# A nanobody against a Thiotrichales response regulator

The covered surface of the target, a two-component system response regulator from Thiotrichales, comprised a largely hydrophobic C-terminal helix, the N-terminal segment and neighbouring polar loops. No binding was measured: all structures and outcomes here were computed.

Target sequence: MPDSLRFVIADDESHIRNLLEIMVSSIGYEVVGLAEDGKQALQMYTDLQPDVLLLDINMPNMSGVDVLHEVITMNPSAIVIMLTSLNSLDIVRQCLGGGAKQYILKDNSIDNMRTILEEAILKNITAELL

Starting nanobody (VHH): QVQLQESGGGLVQAGGSLRLSCAASGNTSRIKASGWYRQAPGKEREFVAGILVAGSTDYADSVKGRFTISRDNAKNTVYLQMNSLKPEDTAVYYCAVLLRLGGPGSGGKTYWGQGTQVTVSS

Numbering is sequential along each chain and follows no antibody scheme. Initially, the binder's CDR2 and framework lay against target Leu122, Ile125, Thr126 and Leu130. CDR1 met the target's N-terminus and Asp51, and CDR3 reached Gln49 and Asn75. Each design was built on, and compared with, the best so far, termed the baseline.

## CDR2 and the tip of CDR3

Swapping in D58E+P104R left predicted binding about the same as the baseline's. Binder Glu58 packed on target Leu122 as the aspartate had. In a shifted pose, binder Arg104 only grazed target Asn75 and Ser77, whereas proline had rested on Thr46, Gln49 and Met74. The edits were not kept.

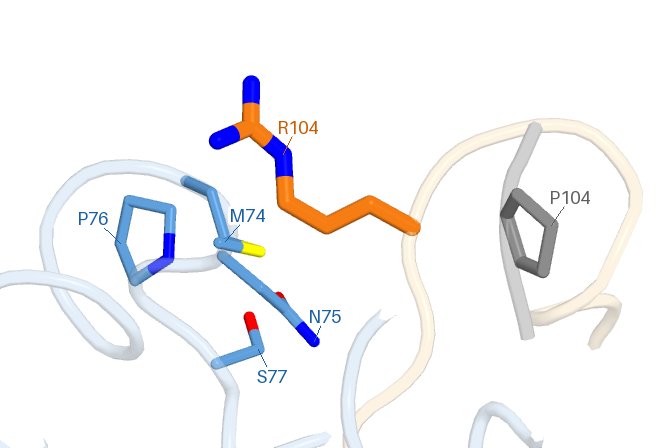
P104R near target Met74, Asn75 and Ser77, with the old side chain gray, the new one orange and target residues blue. The close-ups each come from a single predicted structure, whose polar contacts are dashed; the text goes by what most predictions agree on, which may be fewer bonds.

As a result of G103A+P104R, predicted affinity decreased, and no reliable pose emerged. Binder Gly103 had made backbone hydrogen bonds to target Tyr45 and Asn75. Alanine may have restricted that loop conformation, although it was not tested alone.

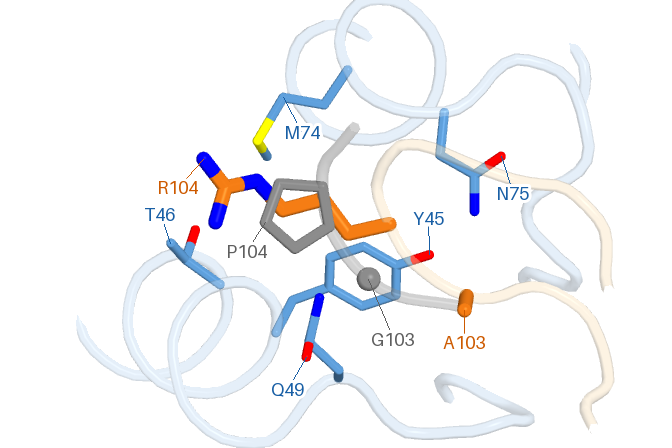
G103A and P104R near target Tyr45, Gln49 and Asn75.

Design V53P+D58E, assessed against the target, showed a loss in predicted affinity. Binder Val53 and Asp58 had contacted target Ser4 and Leu122, respectively, but their replacements could not be placed with confidence, leaving the loss unexplained.

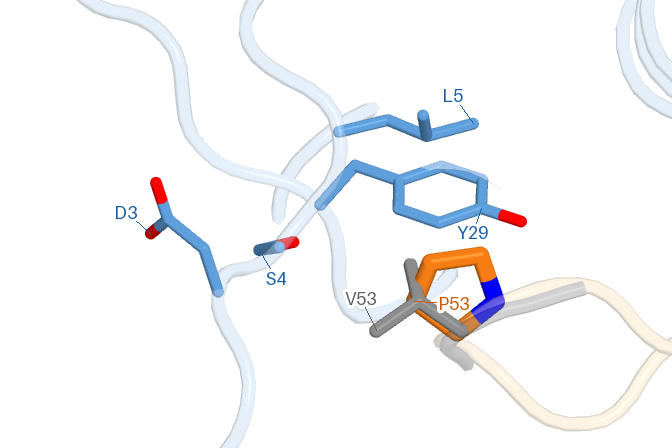
V53P near target Asp3, Ser4 and Leu5.

The V53P+A54I+T57A design was predicted to bind far better and became the baseline. In CDR2, position 53 moved from target Ser4 to Pro2, and Ile54 offered target Tyr29 a larger hydrophobic partner than alanine had. Position 57 remained peripheral. The pose shifted: CDR1 lost hydrogen bonds to the target's N-terminus, while binder Ala33 met target Leu129. New salt bridges joined binder Lys32 to target Glu128 and binder Arg100 to target Asp51. No single edit could be credited.

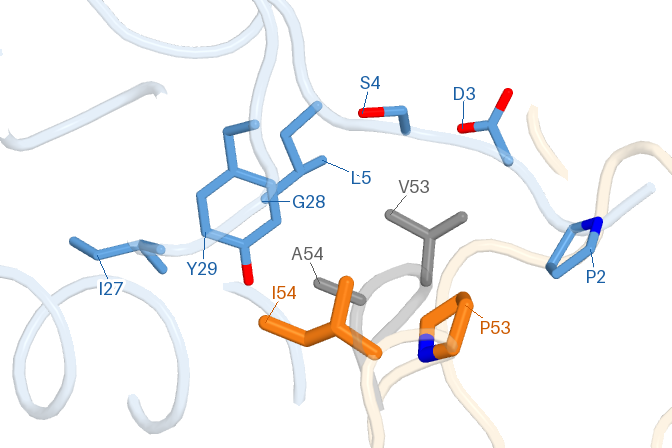
V53P and A54I near target Pro2, Ser4 and Tyr29.

## CDR3 and the acidic residues

Turning to L98K+P104I, these edits greatly weakened predicted binding. Binder Leu98 had packed on target Glu128 and Leu129; lysine formed a salt bridge with Glu128 but left Leu129. Binder position 104 moved from target Gln49 to Tyr45. The pose changed and binder Lys32 lost Glu128, so one salt bridge had merely replaced another.

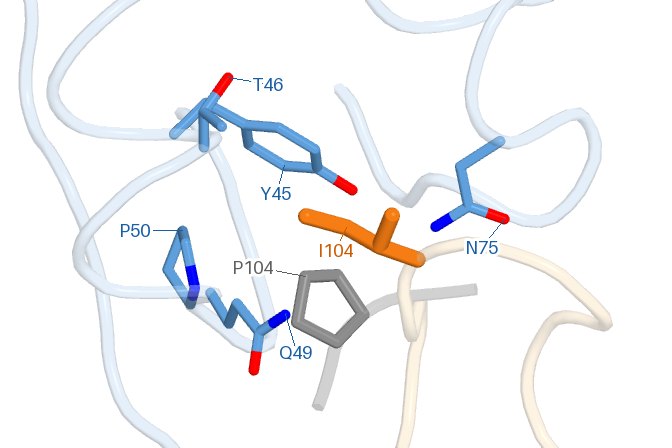
P104I near target Tyr45, Thr46 and Gln49.

Introducing D58E+R100Y gave a weaker binder in the model. Binder position 58 stayed on target Leu122. Binder Arg100 had formed salt bridges with target Asp3 and Asp51, whereas tyrosine only lay against Asp3. Removing a positive charge from this acidic patch was the likelier cause.

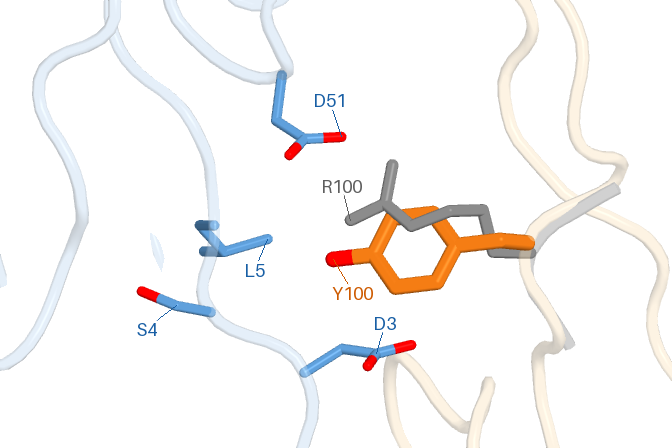
R100Y near target Asp3 and Asp51.

With P53F+I54L+L98Y, predicted affinity fell sharply. Binder Phe53 retained target Pro2, but position 54 slipped from target Tyr29 to Gly28. Binder Tyr98 left target Glu128 and Leu129 for Leu5, Ile125 and a hydrogen bond to Asp51. The altered pose also separated binder Leu52 from Ile125, suggesting a poorer fit along the helix.

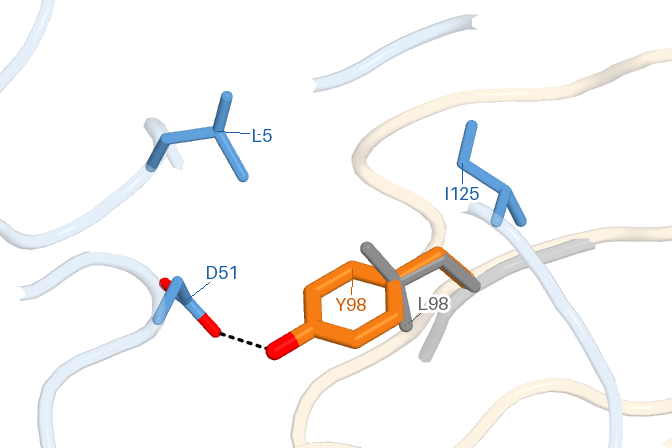
L98Y near target Leu5, Asp51 and Ile125.

Evaluation of I31V+G35S+G105V showed a large loss in predicted affinity. All three binder positions had been marginal. Val31 made no stable contact, Ser35 hydrogen-bonded to the backbone of target Thr126, and Val105 settled against target Leu5, Asp51 and Ile125. The binder moved and its Lys32 traded salt bridges with target Asp51 and Glu128 for one with Asp3, perhaps outweighing these additions.

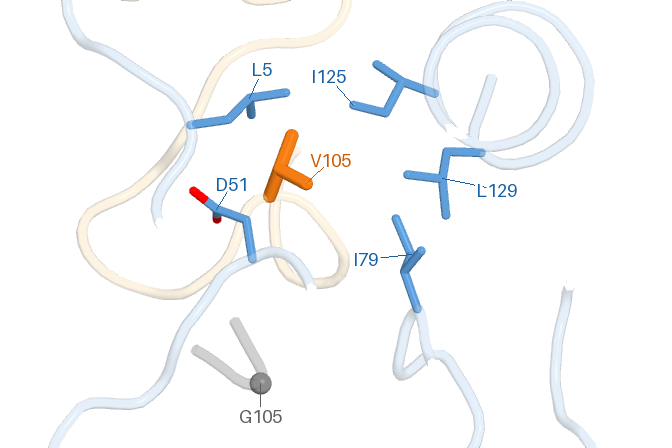
G105V near target Leu5, Asp51 and Ile125.

## The polar rim and the helix around Leu122

The R30N+I54V+P104Y design was expected to bind less well. Binder position 30 lost its slight contact with target Asp3, Val54 touched target Gly28 as well as Tyr29, and position 104 exchanged target Gln49 for Thr46 and Met74. Binder Arg100 also lost its salt bridge to Asp3, a possible contributor.

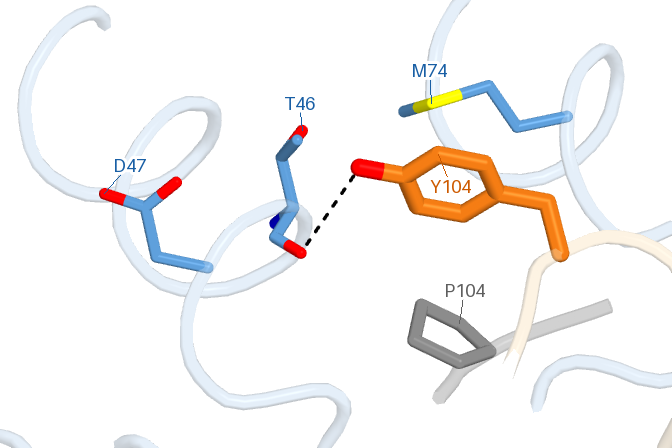
P104Y near target Thr46, Asp47 and Met74.

Next came R30K+L52V+S56I, which substantially impaired predicted binding and yielded no dependable pose. Binder Arg30 had only skimmed target Asp3, but binder Leu52 had covered target Leu122 and Ile125, with Ser56 also against Leu122. Two β-branched replacements may have fitted this helical face poorly.

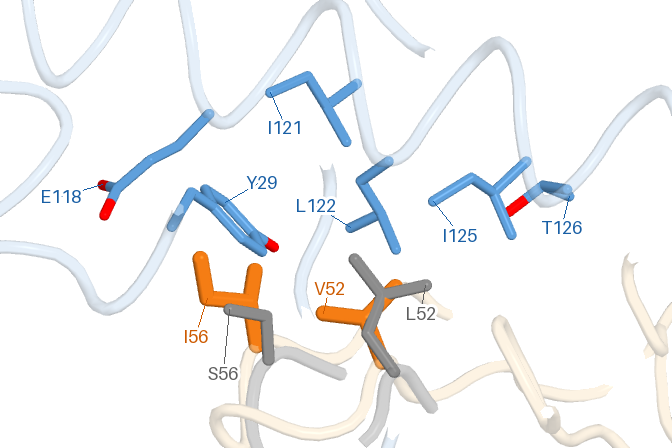
L52V and S56I near target Leu122 and Ile125.

Substituting P104R+G105T produced a stronger binder in the model, and both edits were carried forward. Binder Thr105 took over the packing on target Gln49 from position 104, where arginine now made only slight contact. Gly105 had merely brushed target Asn75, and a small polar side chain plausibly suited this rim. P104R had brought no gain in earlier combinations, so its own contribution was uncertain.

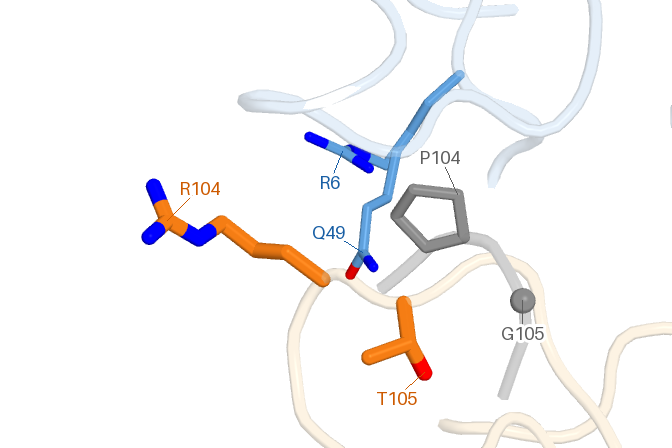
P104R and G105T near target Arg6 and Gln49.

Following L52Y+L98I, predicted affinity dropped steeply, and the complex could not be modelled reliably. The two binder leucines had rested on target Leu122 and Ile125, and on Glu128 and Leu129, respectively. Their shape may have mattered beyond hydrophobicity alone.

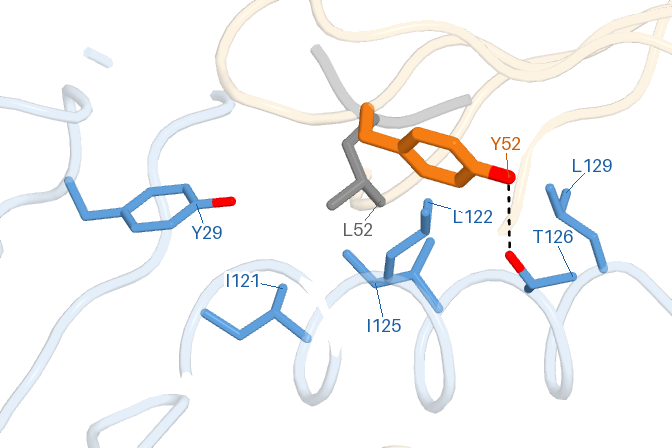
L52Y near target Leu122, Ile125 and Thr126.

Design S56A+A96T showed a gain in predicted affinity and became the baseline. Binder position 56 eased away from target Leu122, while position 96 still only grazed target Leu129. Binder Thr110 switched its hydrogen bond from the backbone of Leu129 to that of target Glu128. However, binder Lys32 lost Glu128, binder Leu98 lost Leu129, and binder Arg104 approached the like-charged target Arg6. These contacts did not explain the gain.

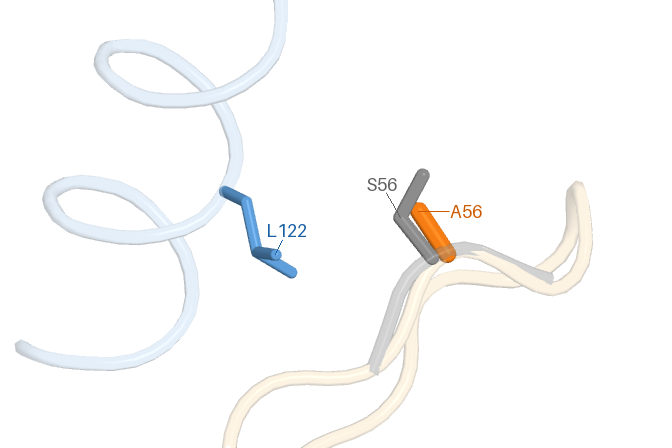
S56A near target Leu122.

## The chain termini and adjoining loops

The V97I+L98Y+R100H design was predicted to bind much more weakly. Binder position 97 stayed marginal and position 98 remained on target Glu128. Histidine, shorter and mostly uncharged, made no stable contact where binder Arg100 had bridged target Asp3 and Asp51. This again suggested a need for positive charge there.

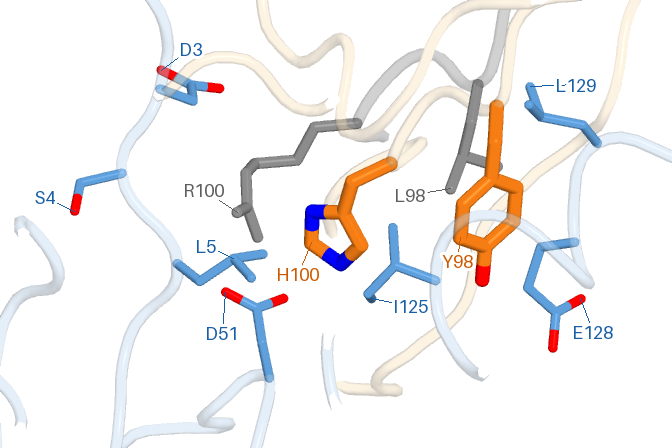
L98Y and R100H near target Asp3, Asp51 and Glu128.

As for S29P+I54L, the pair greatly reduced predicted binding. Binder position 29 lost its faint contact with the target's N-terminus, and Leu54 touched target Gly28 in addition to Tyr29. Binder Arg104 lost a backbone hydrogen bond to target Arg6. These modest changes did not readily account for so large an effect.

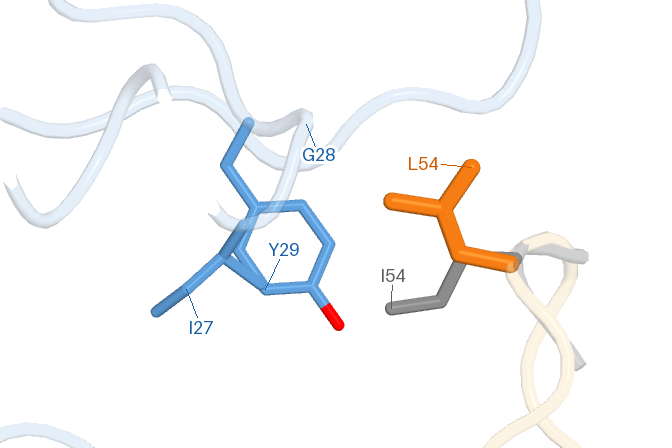
I54L near target Gly28 and Tyr29.

Swapping in R30N+A56S+T96A gave a much weaker binder in the model. The two reversions were accompanied by the return of earlier contacts, including binder Ser56 on target Leu122 and binder Lys32 with target Glu128. Binder Asn30 grazed target Asp3, as arginine had. The loss exceeded the earlier gain from S56A+A96T, hinting at a cost of R30N that the contacts did not reveal.

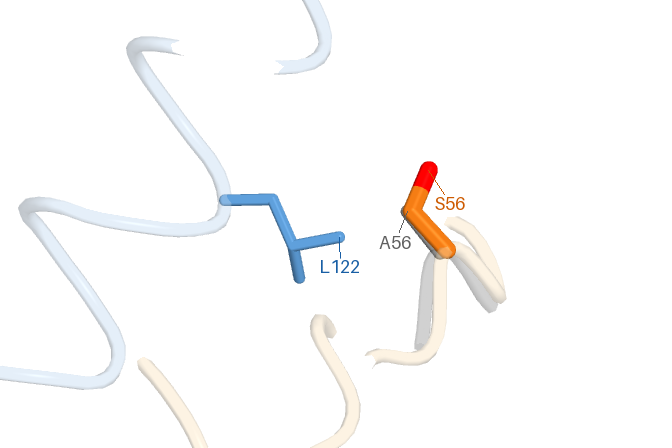
A56S near target Leu122.

As a result of T96F+L98H+R104Q, predicted affinity decreased markedly. Binder Phe96 packed on target Ile125 and Leu129, while His98 loosened the contact with target Glu128. Binder Gln104 left target Arg6, losing both the charge opposition and the backbone hydrogen bond. The pose shifted and binder Arg100 lost target Asp3, possibly because the bulky phenylalanine displaced CDR3.

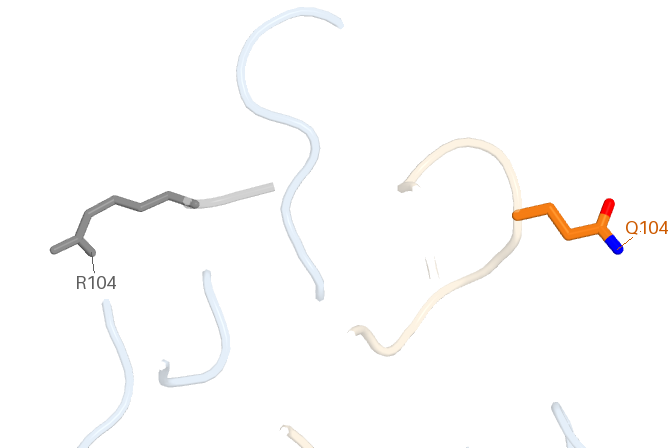
R104Q, with no target residue close enough to be drawn.

## The interface as a whole

The best design carried V53P+A54I+S56A+T57A+A96T+P104R+G105T. It was predicted to bind far better than the starting nanobody, through a confidently modelled interface.

Final sequence: QVQLQESGGGLVQAGGSLRLSCAASGNTSRIKASGWYRQAPGKEREFVAGILPIGAADYADSVKGRFTISRDNAKNTVYLQMNSLKPEDTAVYYCTVLLRLGGRTSGGKTYWGQGTQVTVSS

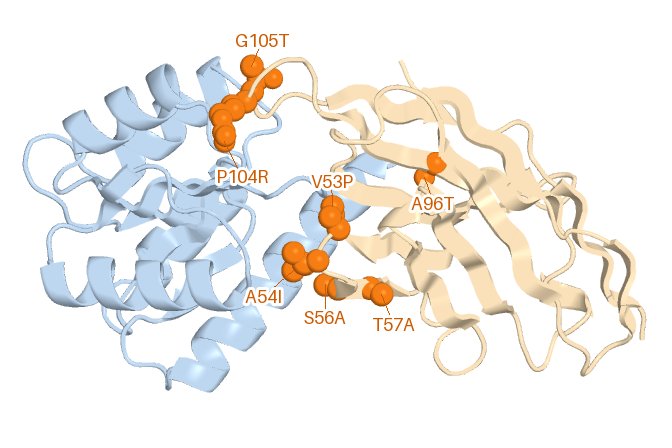
The final complex, with the target pale blue, the binder pale orange and side chains differing from the start as orange spheres.

The predictions favored hydrophobic coverage of the target's C-terminal helix: binder Leu52 on Leu122 and Ile125, binder Ala33 and Tyr37 on Leu129, and binder Tyr37 and Trp112 on Leu130. They also favored leucine at binder position 98, against target Glu128, and isoleucine at 54, against target Tyr29. The target's acidic patch was best served by positive side chains, with binder Lys32 on Asp51 and binder Arg100 on both Asp3 and Asp51. Small residues appeared to suit binder positions 56, 96 and 105, with alanine at the first and threonine at the other two.

The predictions argued against removing the charge at binder position 100 or replacing Leu52, Leu98 or Ile54, even with close relatives. New contacts from larger side chains often came with a shifted pose and weaker predicted binding. Because every design combined edits, these preferences remained inferences.